Side-chain changes in a minibinder against a globin-sensor domain

The target was a globin-sensor domain-containing protein from Thermodesulfobacteriota.

Target sequence: MTIKPNDFDISNLDSEMAADRHCSNLLKQFHQQLLKEEIDTLEAGQLAHGADYFLRDFIIADRRQNIFKIDPVHIKQFAGHWYIIKNLEPNIKELATILQGVAVFYSYLLQLNCIEQTRHDQIISATAELNFYQQRIDQFWDICDDGYHAWRGACPLPSID

Starting binder sequence: MKSKSEKKKEKREYLKRVLLLRIKQKMNSLIAEIIALEKFMEKNGDVSEADKKRLERLEDALEGYYAMYEKAEDVDDEDLEKLEKMLEKV

Folding the sequences together gives this model.
């Protein structure tokens, strides 16, 4: 399968849906590659699922960004804000598992020569900031009164509308 | 090559998925804000009229999004225009 990163550019609903479909197909390819590398079947599924969740629900559907052109700030927006709000019972072990899937996926993109080394390294570094994300989760449950607005501001998730 | 019917089904499914995700985010943001306000009101014992009004507004907004979530779950493919309209509001 030939991968064309520009096919993931989003400018309207039609291109957004196309990017989602292309991403789903790429994730199937990613999963098959993990199985070919003899990674445990359950682990391969977890990695692919974590990547799928980040890429399709957040990057494409929420941020409307090309998955090949994300910045490390998108990792922080996901792990430090969006994930926590979406779940209400956020869990650092679950989040770490998701972020491992993201990291392995972007390493796969590097192997395919679809992203540059510098971008890959920045993304990996952001997925590894688990102490920061743990602090975000702990602080979320300690919010009282207007502290929720301060919590949002410390790791912003800007509106795309 | 997909038929017109298949493309319409894909669009409905995608729009519904995105709509439910966005409504969930709005609901959970309101729930977090309500919980934070309720903790403050319980801790202090004295409840200002402004705080009561703010809680009422948050609860009304949450009820609205809950109703929207239920409607979005039940939308038929014949109501694609309804999904698009709902998505504009979230």
């Amino acid at each position: 399968m030939t991968i064309k990163p520009n096919d993931f550019d989003i400018s309207n609903l039609d291109s957004e849906m196309a990017a989602d479909r292309h991403c789903s197909n790429l994730l199937k390819q990613f999963h098959q590659q993990l199985l070919k590398e003899e990674i445990d079947t359950l682990e391969a599924g977890q990695l692919a699922h974590g990547a799928d969740y980040f890429l399709r629900d957040f990057i494409i559907a929420d941020r409307r960004q090309n998955i090949f052109k994300i910045d490390p700030v998108h990792i922080k927006q996901f792990a430090g804000h969006w994930y926590i709000i979406k779940n209400l019972e956020p869990n650092i072990k679950e989040l770490a598992t998701i972020l491992q899937g993201v990291a392995v996926f972007y390493s796969y993109l590097l192997q395919l020569n679809c992203i540059e080394q510098t971008r890959h390294d920045q993304i990996i570094s952001a997925t590894a900031e688990l102490n920061f994300y743990q602090q975000r989760i702990d602080q979320f449950w300690d919010i009282c009164d207007d502290g929720y607005h301060a919590w949002r501001g410390a790791c912003p998730l800007p509106s795309i509308d | 090559m997909k038929s017109k019917s298949e493309k319409k089904k894909e669009k409905r499914e995608y729009l519904k998925r995105v709509l439910l995700l966005r409504i969930k985010q709005k609901m959970n943001s309101l729930i977090a804000e309500i919980i934070a306000l309720e903790k403050f009101m319980e801790k202090n014992g004295d409840v200002s009229e402004a705080d009561k009004k703010r809680l009422e507004r948050l609860e009304d907004a949450l009820e609205g999004y809950y109703a929207m979530y239920e409607k979005a779950e039940d939308v038929d493919d014949e109501d694609l225009e309804k999904l698009e309209k709902m998505l504009e509001k979230v």

Nothing was measured in the laboratory; all structures and effects on binding are model predictions.

1. The Tyr14Glu variant was predicted to bind far worse than the starting design, which remained the working design. Tyr14, in the binder's first helix, had lain against target Leu13, Glu16, Met17 and Asp20 and hydrogen-bonded to Glu16. With glutamate, no reliable complex was obtained, probably because a broad ring gave way to a negative charge beside acidic target residues.

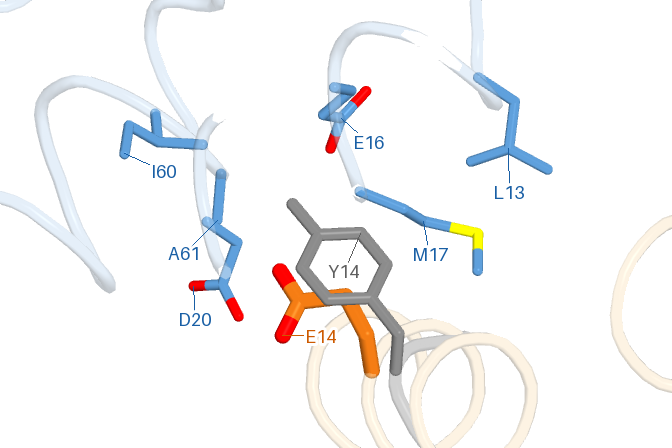
Tyr14Glu overlaid on the earlier pose near target Leu13, Glu16, Met17 and Asp20, with the old side chain gray, the new one orange and target residues blue. Only one of the repeated predictions is pictured each time, with dashes for its possible hydrogen bonds; a bond that most other predictions lack is treated as absent in the text.

2. Given Gln25Tyr, the variant was expected to surpass the working design in binding, and replaced it. Gln25, midway along the first helix, had contacted target Trp82, Ile85 and Lys86 and hydrogen-bonded to the Trp82 backbone. Tyrosine lost that bond but kept the packing, suggesting that a ring suited this largely nonpolar surface better than an amide.

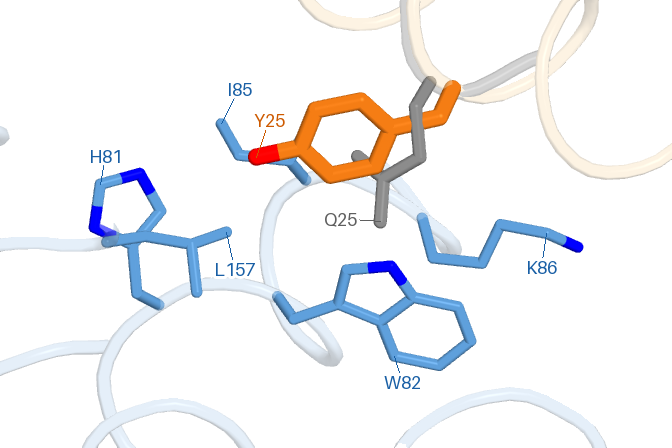
Gln25Tyr with target Trp82, Ile85 and Lys86.

3. Tyr14His/Arg17Glu/Ala32Ser/Ala36Ile was classed as strongly reducing predicted affinity and was discarded. No dependable pose emerged, so the four first-helix changes could not be weighed separately. Binder Arg17 had formed salt bridges with target Asp20 and Asp57, which would probably repel glutamate. The variant also altered the ring at position 14 and the alanines that had fitted against target Phe140, Ile143, Cys144 and Tyr148.

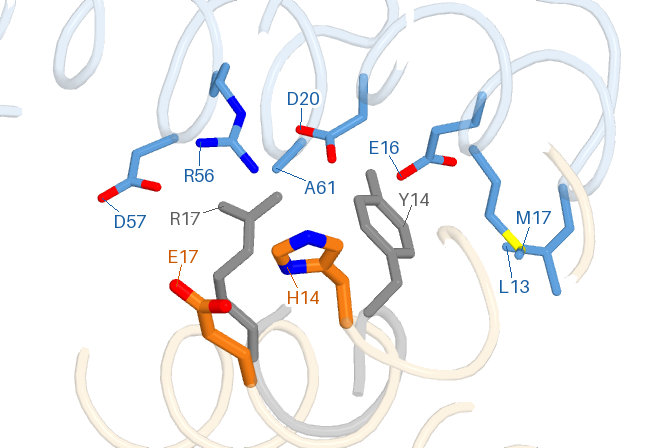
Tyr14His and Arg17Glu overlaid on the earlier pose near target Glu16, Met17, Asp20 and Asp57.

4. With Ala36His in place, modelled binding was about the same, and alanine was retained. Ala36 had packed against target Ile143 and Cys144, with a backbone hydrogen bond to Asp145. Histidine instead met Trp141 and Tyr148 and bonded to the Phe140 backbone, while binder Ile35 reached target Trp141. The new contacts apparently balanced those lost.

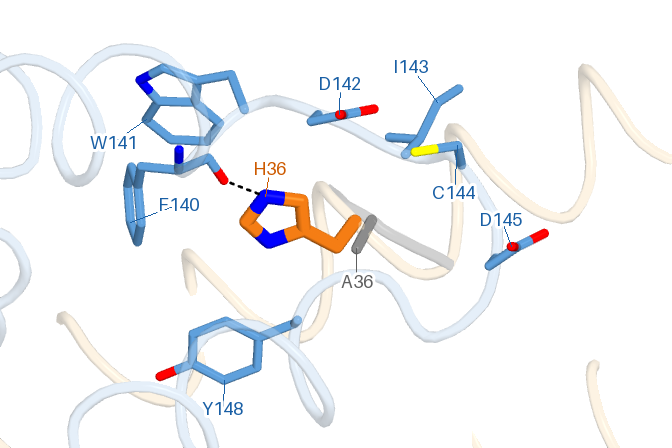
Ala36His with target Phe140, Trp141, Ile143, Cys144, Asp145 and Tyr148.

5. The binder carrying Lys2Asp/Lys11Pro/Leu15Phe/Glu33Ala greatly underperformed the working design in predicted binding and was dropped. Binder Lys2 had only grazed target Arg21, whereas Lys11, Leu15 and Glu33 had rested on target Met17, Leu13 and Tyr148, respectively. The variant could not be placed with confidence. Proline may have disrupted the first helix, although its effect was not isolated.

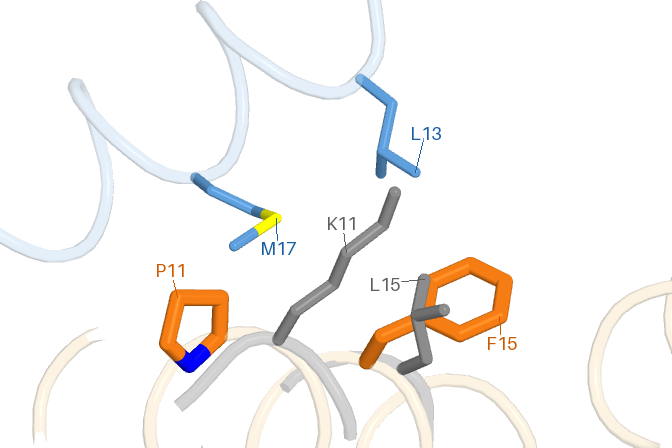
Lys11Pro and Leu15Phe overlaid on the earlier pose near target Leu13 and Met17.

6. For the Phe40Tyr variant, computed binding was essentially unchanged, and the change was not kept. Phe40, late in the first helix, had lain against target Asp145, and tyrosine touched Cys144 as well. The added hydroxyl made no hydrogen bond to the target, consistent with the two rings serving equally well.

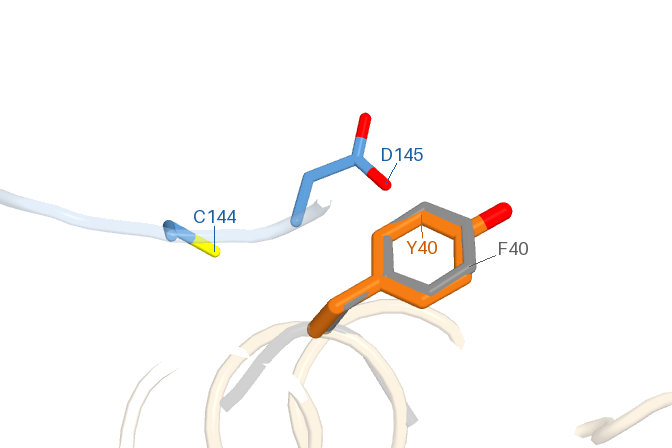
Phe40Tyr with target Cys144 and Asp145.

7. Given Lys2Phe/Tyr25Val/Leu37Ile/Phe40Ser, binding was expected to fall short of the working design, which was retained. Binder Val25 only brushed target Trp82, Ile85 and Lys86, where tyrosine had packed. Phe2 had no lasting contact, Ile37 stayed marginal to target Asp145, and Ser40 still met that residue. The shorter side chain at position 25 was a plausible but unproven cause.

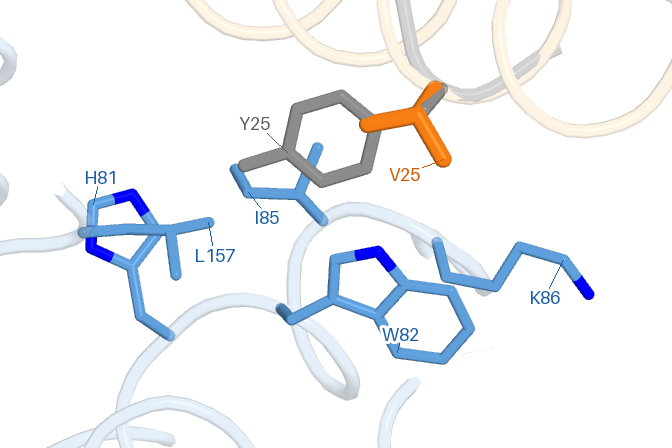
Tyr25Val with target Trp82, Ile85 and Lys86.

8. Arg22Ala/Lys24Glu/Ser29Ala/Phe40Tyr was classed as neutral for predicted affinity and was not adopted. Removing binder Arg22 cost a hydrogen bond to the target Ala61 backbone but ended a like-charge approach to Arg64. Binder Glu24 gained a salt bridge with target Lys86, and Tyr40 added contact with Cys144. Binder Ala29 lacked serine's hydrogen bond to target Tyr148, and Leu21 lost contact with Trp82. Gains and losses may have cancelled.

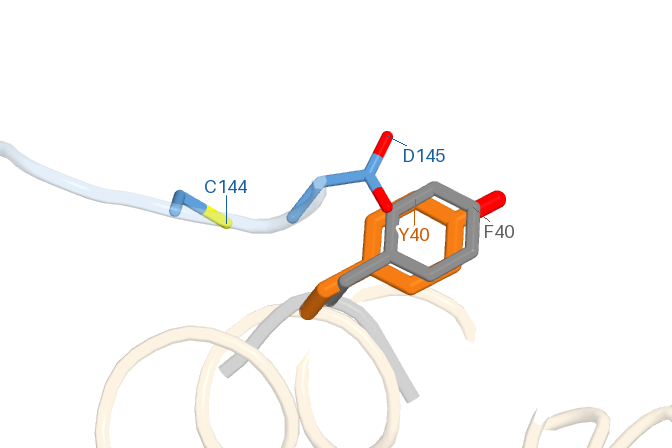
Phe40Tyr with target Cys144 and Asp145.

9. With Glu10Arg/Lys11Leu/Arg22Tyr/Ala32Lys in place, modelled binding was much poorer, and the set was rejected. The complex was too uncertain to assign contacts. Binder Glu10 had paired with target Arg21, Lys11 had met Met17, and Arg22 had bonded to Ala61. Among several possible causes, Lys32 would bring a charge to the aromatic surface of target Phe140 and Tyr148.

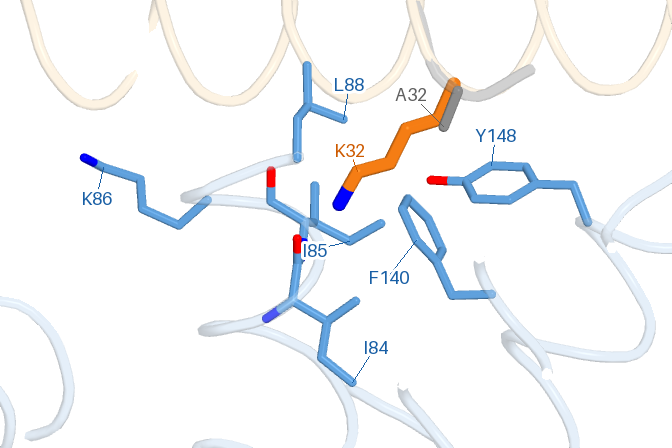
Ala32Lys overlaid on the earlier pose near target Ile85, Leu88, Phe140 and Tyr148.

10. The binder carrying Glu10Lys roughly matched the working design in predicted binding, and glutamate was kept. Near the start of the first helix, the salt bridge to target Arg21 gave way to a glancing contact with Met17. Tolerance of a charge reversal suggested that this bridge contributed little.

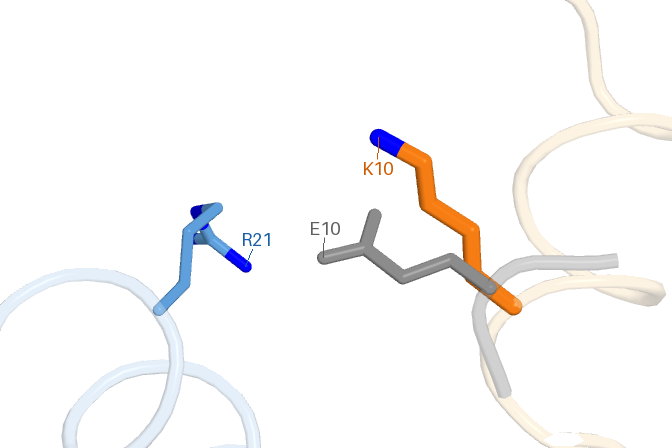
Glu10Lys with target Arg21.

11. For the Leu15Ile/Arg17Pro/Arg22Phe/Ala32Lys variant, computed binding was far weaker, and the working design stood. No credible binding arrangement was found. Proline at binder position 17 could not pair with target Asp20 and Asp57 and might distort the helix, while Lys32 again brought charge to a nonpolar site. Neither effect could be separated from the changes facing target Leu13 and Ala61.

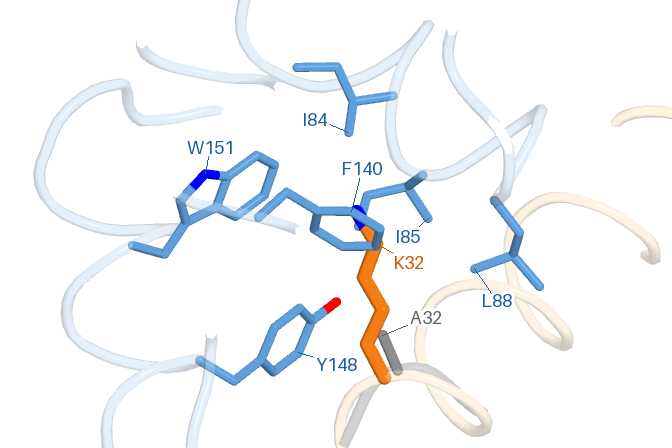
Ala32Lys overlaid on the earlier pose near target Ile85, Leu88, Phe140 and Tyr148.

12. Given Glu10Asp/Lys11Arg/Arg17Ser/Ser29Arg, binding was expected to fall far below the working design, and the variant was set aside. Binder Arg11 gained packing on target Leu13 and a salt bridge with Asp14, while Asp10 lost the seemingly dispensable Arg21 bridge. The likelier liabilities were binder Ser17, which lost the bridges to target Asp20 and Asp57, and binder Arg29, which exchanged the Tyr148 hydrogen bond for proximity to the positively charged target Arg152.

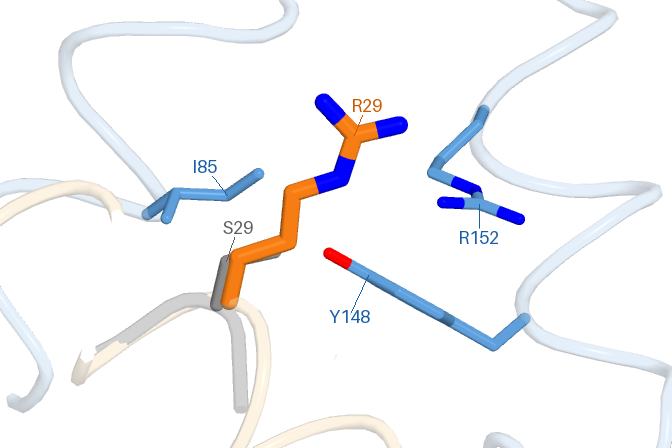
Ser29Arg with target Ile85, Tyr148 and Arg152.

13. Lys43Arg was classed as leaving predicted affinity about the same and was not carried forward. At the end of the first helix, arginine packed against target Cys144, which lysine had scarcely reached. Binder Leu21 meanwhile lost contact with target Trp82 and Lys86, perhaps offsetting any gain.

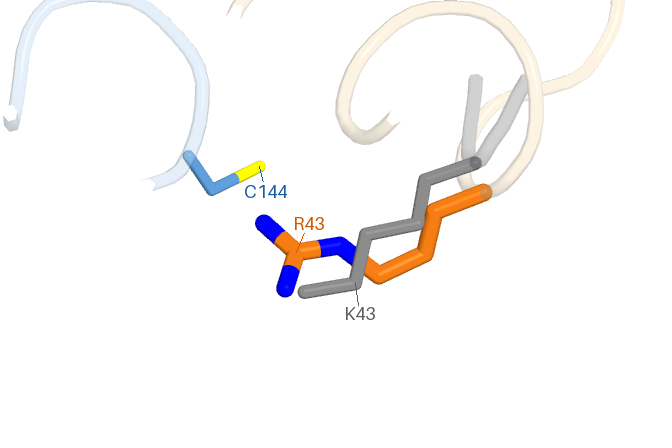
Lys43Arg with target Cys144.

14. With Arg54Glu in place, modelled binding was comparable, and arginine was retained. Arg54, on the binder's second helix, had formed a salt bridge with target Asp146, whereas glutamate made no persistent contact. This peripheral charge pair therefore appeared unimportant.

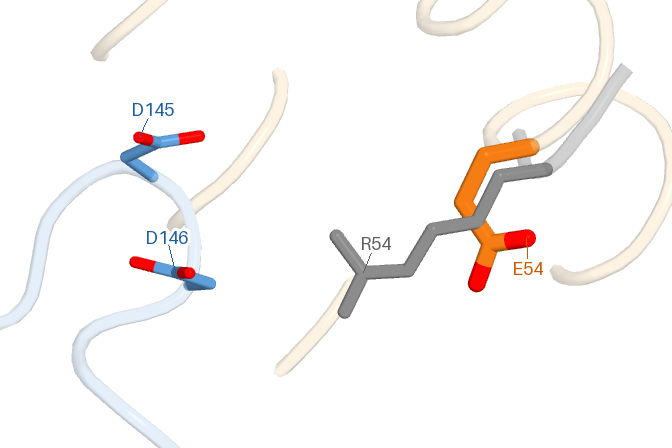
Arg54Glu with target Asp145 and Asp146.

15. The binder carrying Lys2Met/Ala32Ile/Phe40Tyr/Glu78Lys outperformed the working design in predicted binding and took its place. Binder Ile32 kept alanine's contacts with target Phe140 and Tyr148 and extended to Ile85 and Leu88. Met2, in the N-terminal loop, packed against target Arg21. Binder Tyr40 stayed on target Asp145, Lys78 remained outside the interface, and Arg22 lost its bond to target Ala61. Better filling of the hydrophobic site by Ile32 was a plausible explanation, but only Phe40Tyr had been tested alone, with little effect.

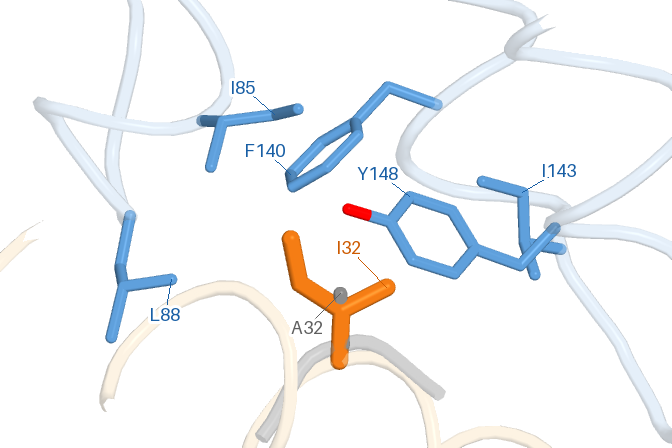
Ala32Ile with target Ile85, Leu88, Phe140 and Tyr148.

16. The Leu15Ile/Arg17Lys/Ile32His/Lys39Tyr variant was predicted to bind far worse and was discarded. No trustworthy pose remained. Binder Lys17 preserved the charge but not arginine's hydrogen-bonding geometry, and His32 was more polar than the isoleucine it replaced. Tyr39 removed an amine that had bonded to the backbone of target Trp141 and Ile143, and Ile15 reshaped the side chain facing target Leu13. Any of these could have contributed.

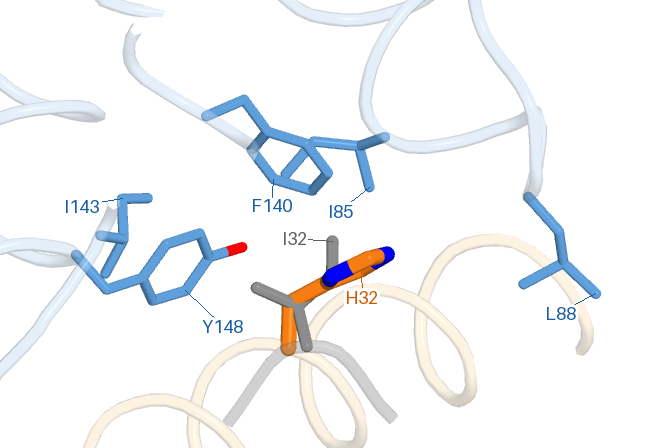
Ile32His overlaid on the earlier pose near target Ile85, Leu88, Phe140 and Tyr148.

17. Given Ala36Gly, the variant was expected to bind less well than the working design, and alanine was kept. Glycine preserved the backbone hydrogen bond to target Asp145 but lost the packing on Ile143 and Cys144. Elsewhere, binder Met2, Leu21 and Lys39 lost contacts, while Arg22, Tyr25 and Arg54 gained polar ones. Since histidine had been tolerated, the position seemed to need some side-chain packing, and glycine may also have loosened the helix.

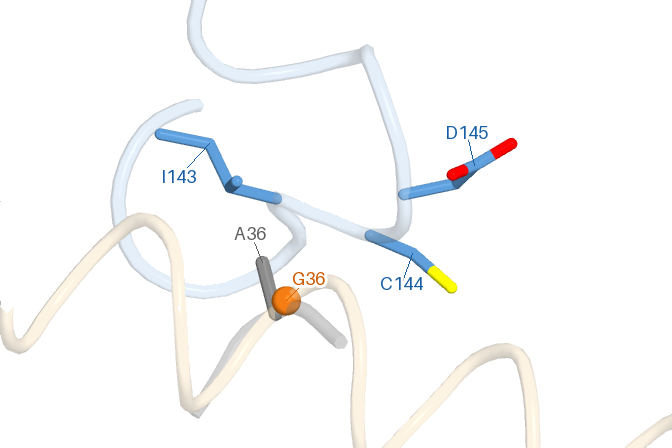
Ala36Gly with target Ile143, Cys144 and Asp145.

The best design overall was variant 15, which carried Lys2Met/Gln25Tyr/Ala32Ile/Phe40Tyr/Glu78Lys and was predicted to bind better than the starting design, with a confidently modelled interface.

Final binder sequence: MMSKSEKKKEKREYLKRVLLLRIKYKMNSLIIEIIALEKYMEKNGDVSEADKKRLERLEDALEGYYAMYEKAEDVDDKDLEKLEKMLEKV

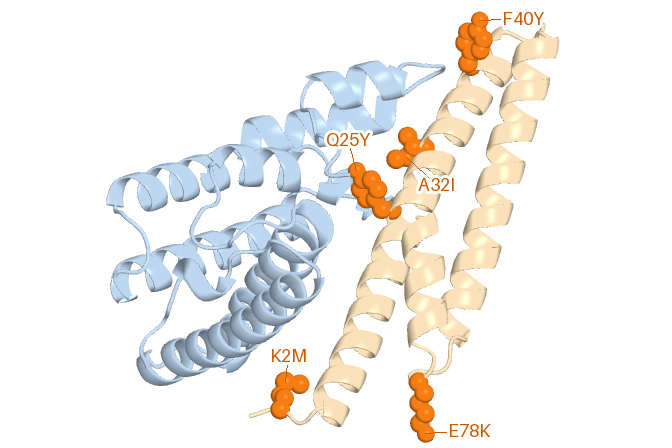
The final complex, with the target pale blue, the binder pale orange and side chains differing from the start as orange spheres.

Overall, the predictions favored one long binder helix carrying the interface. Single changes supported tyrosine at binder position 14 against target Leu13, Glu16, Met17 and Asp20, tyrosine at 25 against Trp82 and Ile85, and alanine or histidine at 36 along the target's Phe140–Tyr148 stretch. Combined changes pointed less firmly to arginine at 17, facing target Asp20 and Asp57, and a branched hydrophobic residue at 32, among target Ile85, Leu88, Phe140 and Tyr148. Binder positions 10 and 54 tolerated charge reversal, and conservative swaps at 40 and 43 made little difference. The predictions argued against glutamate at 14 and glycine at 36 and, more tentatively, against valine at 25, polar or charged residues at 32, arginine at 29 beside target Arg152, and proline within the binding helix.